Designing a Minibinder for a Clostridial PilT Domain Protein

The target was a PilT domain protein from Clostridia.

Target sequence: MSLSGKIAVDANVILSAVIGGKAGRIFREATALEFVTVPAILDEVKKYLPVLAKKKGLSLGLMRSVLDLLPLTIASEETYADFLDQARVQVGNRDPDDVPLLALALSLACPVWSNDDDLKGLAEVKVYTTAELLAKRNTLIG

Starting binder: QSKKQKKMERMVKLVEDLIKELEKKGKLTEEIRRELLRILQDFIADFQGDDDDDYDNINISKL

Predicted structure:
């Protein structure tokens, strides 16, 4: 089995999980993985929850309950701080808001889970989409 | 629509009360968390119907 351990989680897959998308299956079924993220990603999720709830006609309270139940570990800044400069170089001219998540992935030597195509070109970090993780899900059960 | 919204509000109330009670009593195990998560995520998906597109590709810039 080639994928176990930690995976750094982007906001778009968390948002997918809280609205009933297929990311939810990975969070529930891939018990060999520990899902880790940074405070900036959680802040981004919380910022967009009300907008997404309104757009989809969903209760904000229900979406917050799902978010609270997700098996997320929030890394402290000291975990990845030493890798911020390296992550900034890797991001280059991409969105600088991705720097903390990439710094976390570098510090833990782990992949990133994101559906953002812009992250797929990174040289030092493997990025998995939800579809790719679903294709592997039988090997992700611990 | 009023009936559908009332179902949503009742689900929210039940889930919030259940989570609080389980936490208060120290009974919110990992297994129970996973089952609650499954139930809620299935409810949300069913609430929105069978539209499978774009649930998995949230583009934050479009929000």
């Amino acid at each position: 089995m080639s994928l176990s351990g930690k995976i750094a989680v982007d906001a778009n897959v968390i948002l997918s999980a809280v609205i009933g998308g297929k990311a939810g299956r990975i969070f529930r079924e891939a018990t060999a993985l520990e899902f880790v993220t940074v405070p900036a990603i959680l802040d981004e999720v919380k910022k967009y929850l009300p907008v997404l709830a309104k757009k989809k006609g969903l209760s904000l309270g229900l979406m917050r309950s799902v978010l609270d139940l997700l098996p997320l570990t929030i890394a402290s800044e000291e975990t990845y701080a030493d890798f911020l400069d390296q992550a900034r170089v890797q991001v280059g001219n991409r969105d600088p808001d991705d720097v903390p998540l990439l710094a976390l992935a570098l510090s833990l030597a782990c992949p990133v889970w994101s559906n953002d195509d812009d992250l797929k070109g990174l040289a030092e970090v493997k990025v998995y989409t939800t579809a790719e993780l679903l294709a592997k899900r039988n090997t992700l059960i611990g | 629509q009023s009936k559908k919204q009332k179902k949503m509000e009742r689900m929210v109330k039940l889930v919030e009360d259940l989570i609080k009670e389980l936490e208060k009593k120290g009974k919110l195990t990992e297994e129970i968390r996973r089952e609650l998560l499954r139930i809620l995520q299935d409810f949300i998906a069913d609430f929105q119907g069978d539209d499978d597109d774009d649930y998995d590709n949230i583009n934050i810039s479009k929000l």

All structures and binding effects described here were computed from models of the complex, and none was measured.

The first variant carried Arg33Val in the binder's second helix, where the arginine lay against target Leu69 and hydrogen-bonded to the backbone of target Asp68. With this swap, affinity was predicted to stay put, and the starting design remained the incumbent, the best so far. Valine kept the Leu69 contact without the hydrogen bond, suggesting that the bond added little.

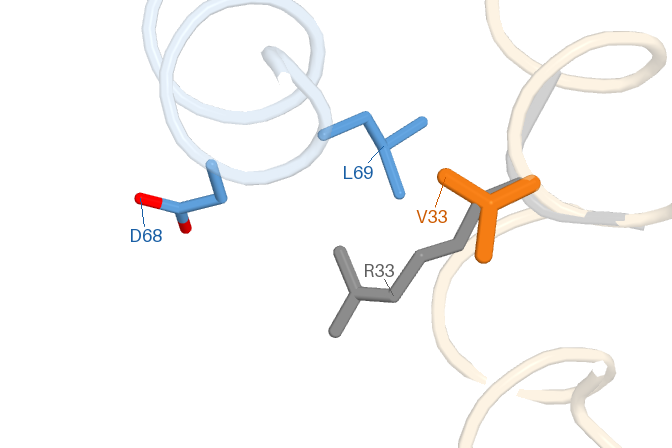
Arg33Val beside target Asp68 and Leu69, with the old side chain gray, the new one orange and target residues blue. Throughout, dashed lines are the polar contacts of just the one model drawn; the text follows the consensus of the predictions, so the two can differ.

Glu16Val replaced a first-helix glutamate that only grazed target Gly61 and Ser65. The variant was modelled as an equally effective binder and was not kept. Valine still brushed Ser65, probably burying too little surface to profit from being hydrophobic.

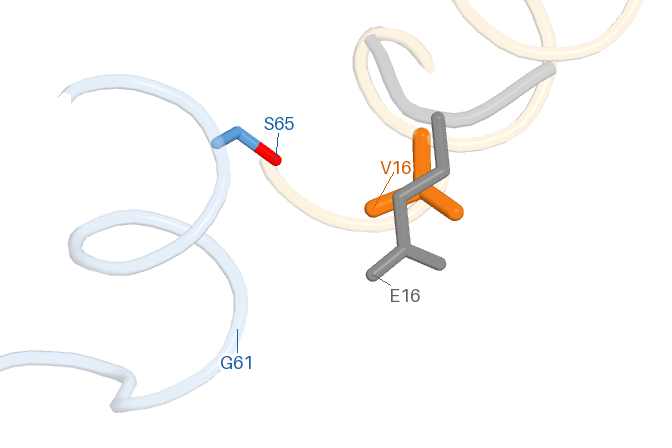
Glu16Val near target Gly61 and Ser65.

Met11Arg and Leu37Ile came together. Met11, in the first helix, skimmed target Leu62, while Leu37, in the second, rested against target Arg28, Leu69 and Leu70. Carrying both swaps, the binder was predicted to be far weaker than the incumbent, and the pair was dropped. The complex could not be modelled reliably, so no new contacts could explain the loss.

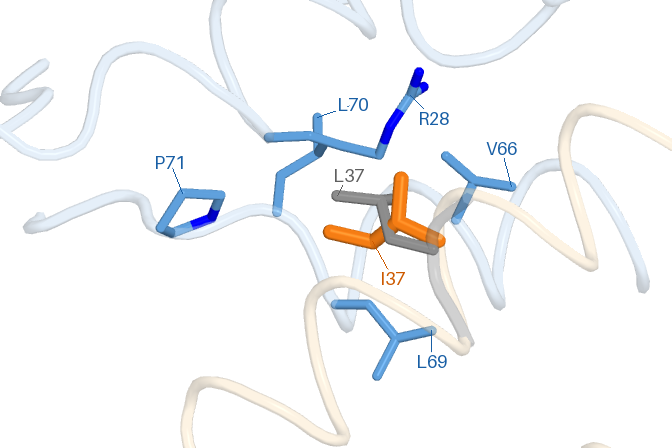
Leu37Ile among target Arg28, Val66, Leu69, Leu70 and Pro71.

Met8Gln changed a first-helix methionine that lay against target Leu58, Ser59 and Leu62. Introduced into this binder, it was a predicted improvement, and the variant became the incumbent. Glutamine kept those neighbors and added hydrogen bonds to the backbone of target Gly57 and Ser59. An amide with roughly methionine's reach probably suited this loop, where backbone groups were available for pairing.

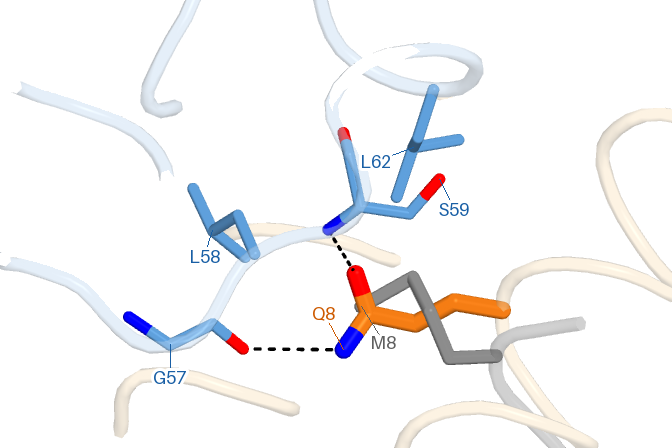
Met8Gln beside target Gly57, Leu58, Ser59 and Leu62.

Gln41Leu and Ile44Thr both altered the second helix. Gln41 had hydrogen-bonded to target Arg28 and the Ala17 backbone while touching Gly24 and Val66; Ile44 had met target Ile19, Leu58 and Leu62. With these swaps, affinity was expected to increase, and both were carried forward. Leu41 retained only Gly24, whereas Thr44 kept the isoleucine's partners and added target Gly20. Elsewhere, binder Leu40 reached target Leu69, and binder Gln8 lost its bond to Gly57. The smaller threonine may have fitted better beside the Gly20 loop, but neither swap was tested alone.

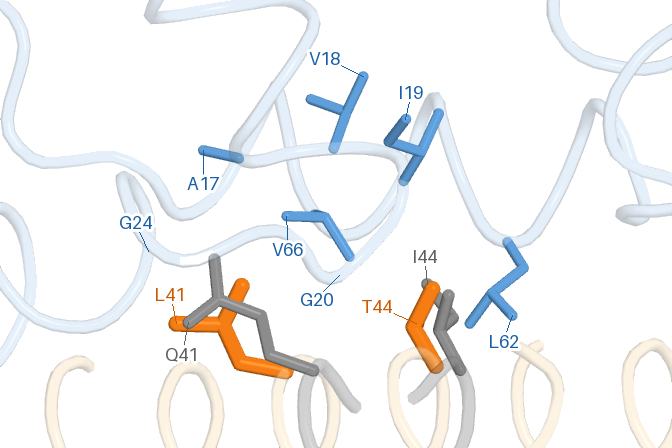
Gln41Leu and Ile44Thr with target residues including Ala17, Ile19, Gly20, Gly24 and Leu62.

Leu28Phe changed a loop residue with no lasting target contact, and Leu36Phe a second-helix residue that grazed target Leu69. The double variant was modelled as a stronger binder and became the incumbent. Each phenylalanine only brushed Leu69, while binder Glu16 gained a hydrogen bond to target Ser65 and binder Arg33 lost its bond to target Asp68. Such light contacts hardly explained the gain; the larger rings may have adjusted the packing between the binder's helices.

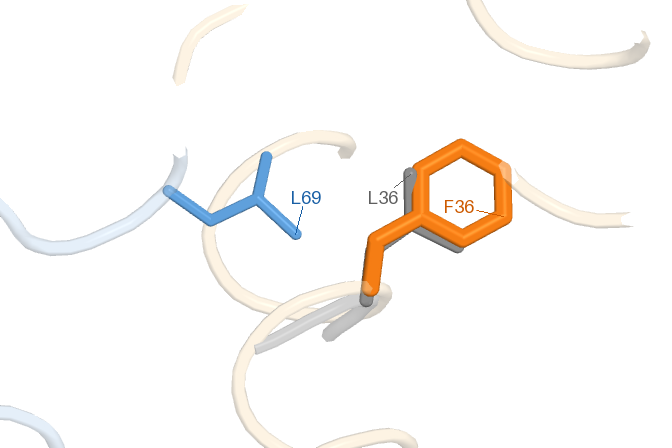
Leu36Phe near target Leu69.

Met11Ile was paired with Arg38Lys. Met11 by now made no steady contact with the target, and Arg38, in the second helix, lay against target Arg28. Carrying the pair, the binder was predicted to be weaker, and the incumbent stood. Ile11 also stayed clear of the target, Lys38 placed its positive charge near that of Arg28, and binder Gln48 lost a hydrogen bond to the backbone of target Gly20. This variant alone could not show which swap was responsible.

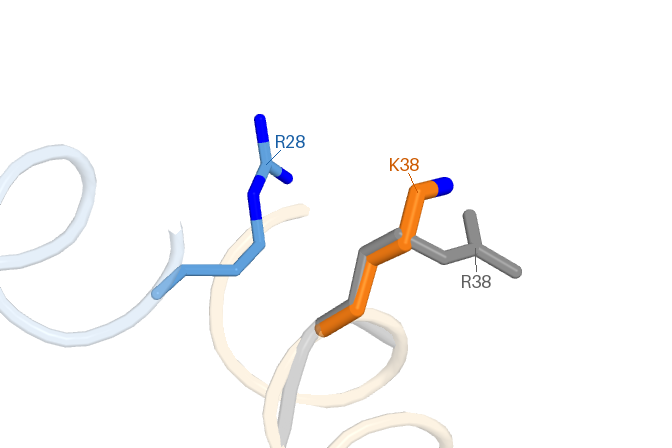
Arg38Lys beside target Arg28.

Lys4Arg replaced a lysine near the start of the first helix that had no regular partner on the target. It was a neutral change for computed binding and was not retained. Arginine just reached target Lys56 and Gly57, apparently too lightly to matter.

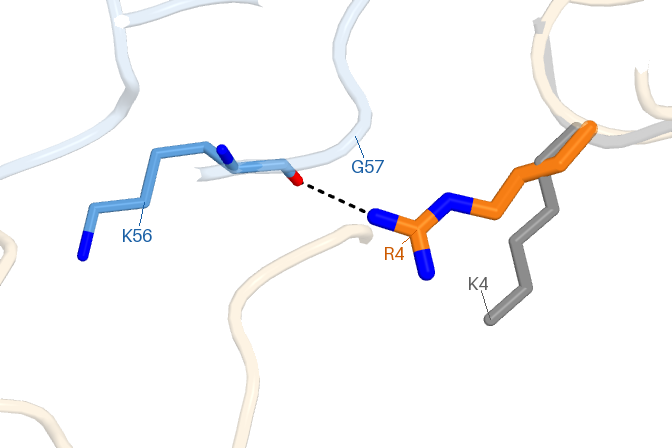
Lys4Arg near target Lys56 and Gly57.

Arg38Lys was then made alone, again replacing the arginine that lay against target Arg28. Predicted affinity stayed about the same, and the incumbent was unchanged. Lysine preserved both the charge and the contact, which pointed to Met11Ile as the likelier cause of the earlier pair's loss.

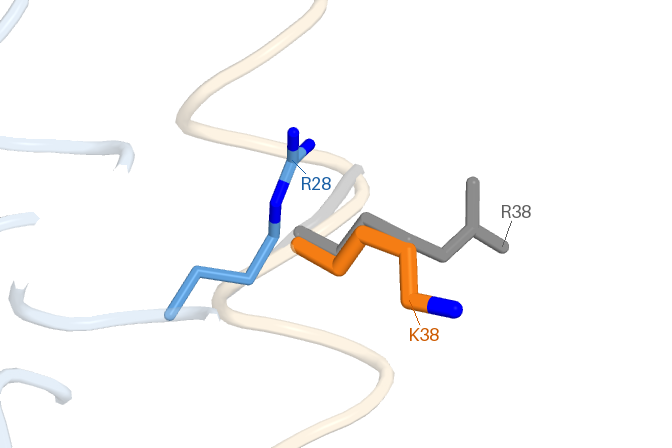
Arg38Lys with target Arg28.

Gln48Leu removed the amide, in the loop after the second helix, that hydrogen-bonded to the backbone of target Gly20. The variant was a weaker binder in the prediction and was set aside. Leucine merely skimmed target Ile19 and Gly20. Its side chain cannot form hydrogen bonds, and it seemingly found too little packing to compensate.

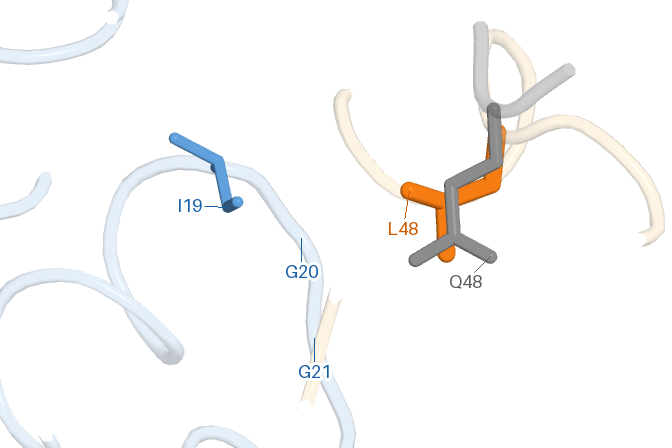
Gln48Leu beside target Ile19, Gly20 and Gly21.

Glu16Thr and Ile19Leu altered the binder's first helix, where Glu16 hydrogen-bonded to target Ser65 and Ile19 lightly touched target Leu69. Carrying both, the binder was expected to be no different from the incumbent, which was retained. Thr16 only brushed Ser65, and Leu19 behaved much as isoleucine had. The lost bond was probably worth little, as is common where water competes for polar groups.

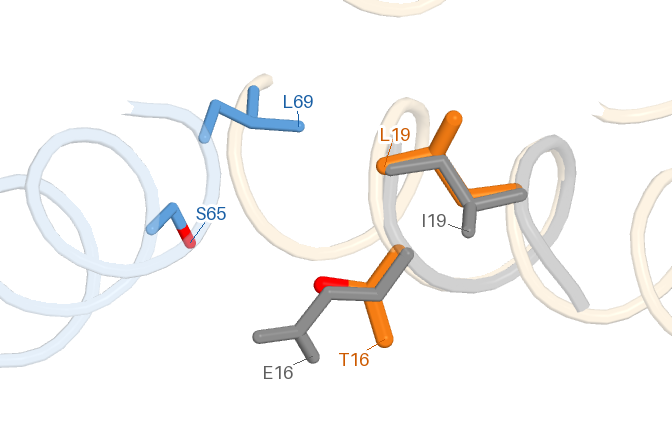
Glu16Thr and Ile19Leu near target Ser65 and Leu69.

Leu37Tyr and Asp42Glu changed the second helix, where Leu37 nestled against target Leu69 and Leu70 and Asp42 formed a salt bridge with target Arg28. Together they were a large setback for predicted binding and were discarded. No dependable arrangement of the complex emerged. Tyrosine may have crowded the leucine's site, or the longer glutamate may have upset the salt bridge, but the effects could not be separated.

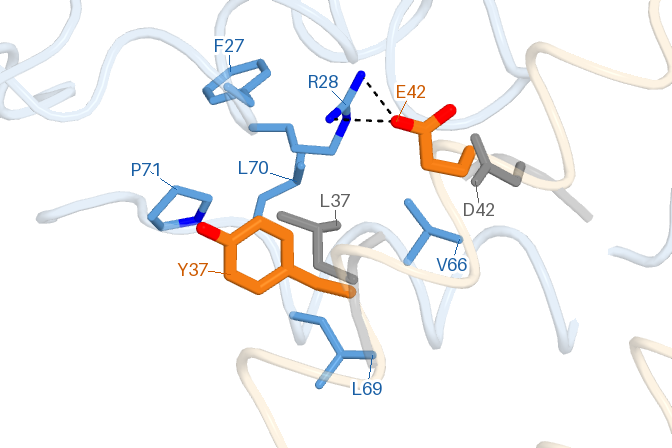
Leu37Tyr and Asp42Glu with target residues including Phe27, Arg28, Leu69 and Leu70.

Glu9Lys came with Arg33Thr. Glu9, in the first helix, touched and hydrogen-bonded to target Ser59, and Arg33 now bonded to the backbone of target Leu69. With these swaps, affinity was predicted to fall sharply, and neither was kept. The binder's placement was too uncertain for its contacts to be read. Since valine had been tolerated at position 33, the charge reversal at position 9 was a reasonable suspect, although that tolerance was seen in an earlier design.

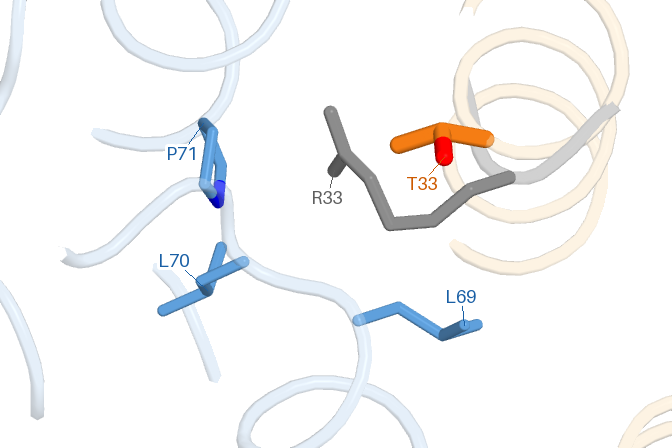
Arg33Thr near target Leu69, Leu70 and Pro71, with the variant laid onto the earlier design's pose.

Gln5Ser shortened a first-helix side chain that grazed target Gly57, Leu58 and Ser59. The variant was modelled as an equally effective binder and did not displace the incumbent. Serine made no lasting target contact, so the glutamine's light touches appeared dispensable.

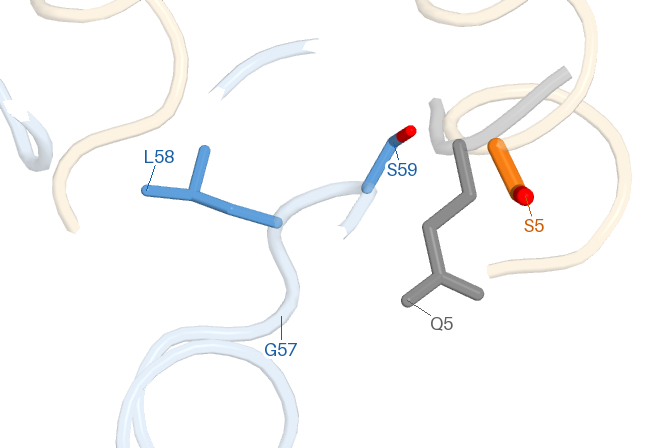
Gln5Ser near target Gly57, Leu58 and Ser59.

Leu40Ala was combined with Leu63Arg. Leu40, in the second helix, sat against target Ser65, Val66 and Leu69, and Leu63, at the binder's C terminus, against target Tyr48. Carrying both, the binder was predicted to be far weaker, and the incumbent stood. Ala40 scarcely reached Val66 and Leu69, while Arg63 traded the aromatic contact for a salt bridge with target Glu44, close to the like charge of target Lys47. Binder Glu16, Gln48 and Asp56 also lost polar contacts. Reduced hydrophobic packing at either site could have loosened the wider interface.

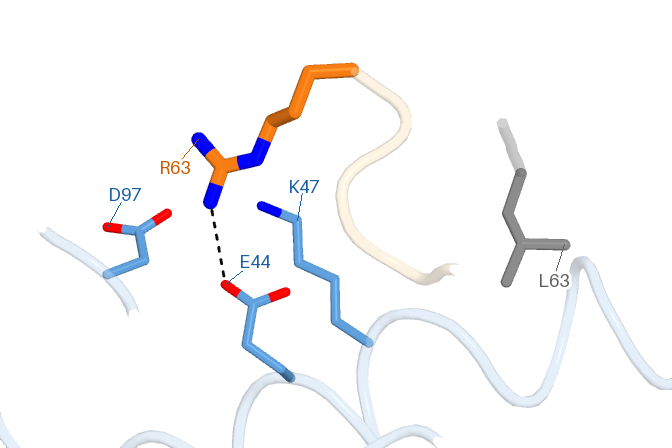
Leu63Arg near target Glu44, Lys47 and Asp97, with the old binder laid onto the new pose.

Ile39Leu changed a second-helix residue that made no steady contact with the target. In this binder it was neutral for predicted binding and was not adopted. Leucine likewise stayed out of the interface, and the helix presumably accommodated either isomer.

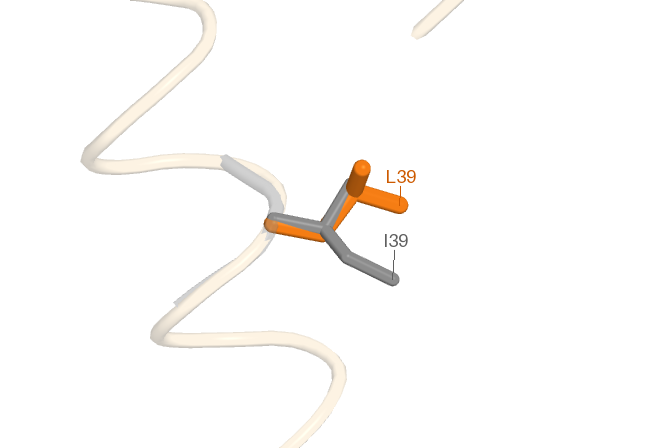
Ile39Leu, with no target residue close enough to be drawn.

Met11Ile was then made alone, replacing the methionine that lacked a steady target partner. Computed affinity decreased, and methionine was retained. Isoleucine made no lasting contact either, so the contacts did not explain the result. A side chain branched close to the backbone may have disturbed the helix or its packing within the binder. A structural role for Met11 would also fit both earlier pairs that replaced it.

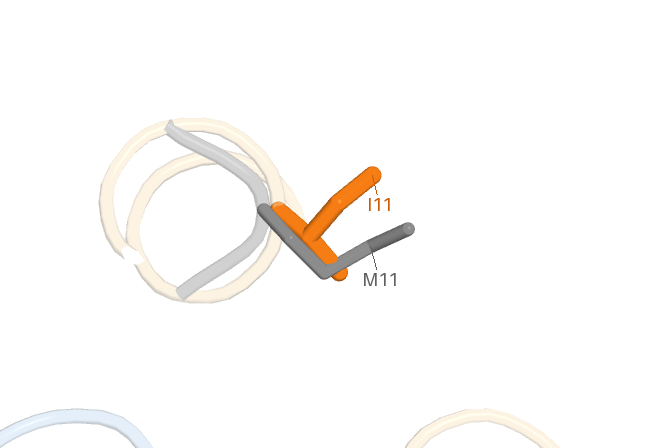
Met11Ile, with no target residue near enough to appear.

Leu40Ser and Tyr55Ser shrank two large side chains. Leu40 lay against target Ser65, Val66 and Leu69; Tyr55, in the third helix, touched target Ile19 and Lys56 and hydrogen-bonded through its backbone to target Ser16. The variant was modelled as a weaker binder and was dropped. Ser40 only skimmed Val66 and Leu69, while Ser55 kept Ser16 and Ile19 but lost Lys56. Binder Glu16 and Gln48 lost their hydrogen bonds, as in the variant containing Ala40, suggesting that a small residue at position 40 altered how the binder sat.

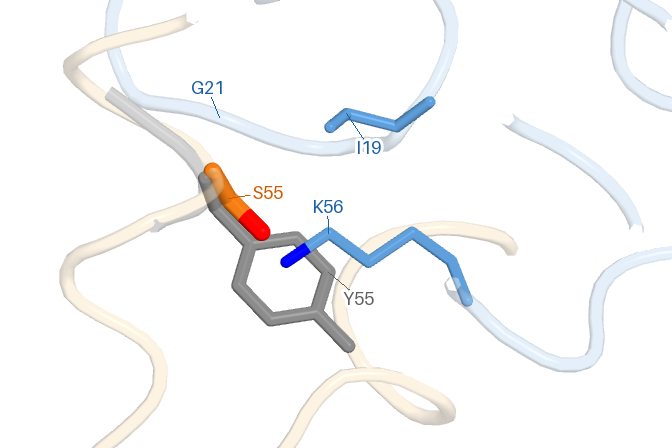
Tyr55Ser beside target Ile19, Gly21 and Lys56.

Glu9Thr and Leu40Tyr replaced the glutamate bonded to target Ser59 and the leucine resting on target Ser65, Val66 and Leu69. Carrying these swaps, the binder was expected to be far weaker than the incumbent, and neither was kept. Thr9 lost the hydrogen bond. Tyr40 kept the leucine's partners and added target Leu62, but binder Thr44 lost contact with target Ile19 and Leu58. The ring may have propped the helix away from the target, though the loss at position 9 could have mattered as much.

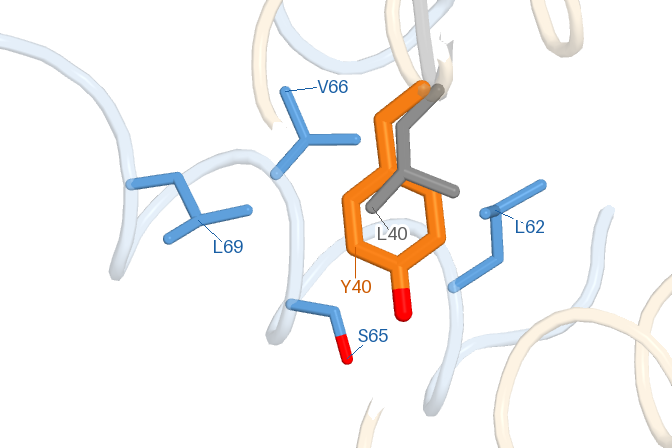
Leu40Tyr among target Leu62, Ser65, Val66 and Leu69.

The best design overall carried Met8Gln, Leu28Phe, Leu36Phe, Gln41Leu and Ile44Thr. Its interface was modelled with confidence, and it was predicted to bind far better than the starting design.

Final binder: QSKKQKKQERMVKLVEDLIKELEKKGKFTEEIRREFLRILLDFTADFQGDDDDDYDNINISKL

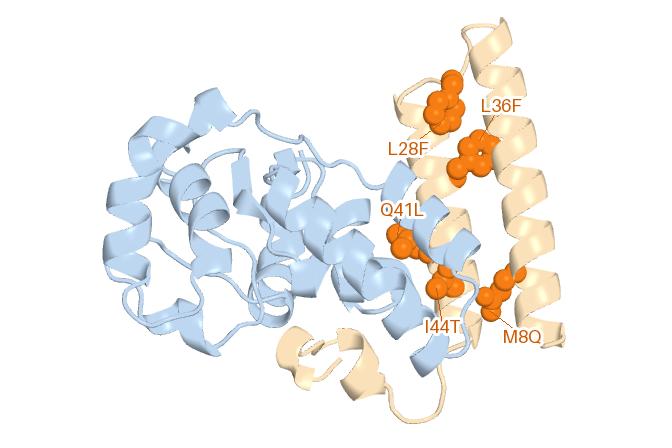
The whole final complex, with the target pale blue, the binder pale orange and the side chains that differ from the start as orange spheres.

For this target, the predictions favored a hydrophobic face, formed by binder Val12, Leu37, Leu40 and Phe43, against the target stretch bearing Leu62, Val66, Leu69 and Leu70. Beside the target's loops they favored amides able to bond to backbone, with binder Gln8 at target Ser59 and binder Gln48 at target Gly20, each supported by a single swap. Binder Leu41 with Thr44, and Phe28 with Phe36, were supported only as pairs. Binder Asp42, Asp54 and Asp56 met the positive charges of target Arg28, Lys56 and Lys22, while binder Tyr55, Ile58, Ile60 and Leu63 covered the surface around target Leu15, Ile19 and Tyr48, although none of these binder residues was tested alone.

The predictions argued against a leucine in place of binder Gln48, and against replacing Met11 despite its lack of steady target contact. Every variant that changed binder Glu9, Leu37 or Leu40 also fared worse, always alongside another swap, so the cautious choice was to keep glutamate at position 9 and leucine at 37 and 40, avoiding both small side chains and bulky rings at 40.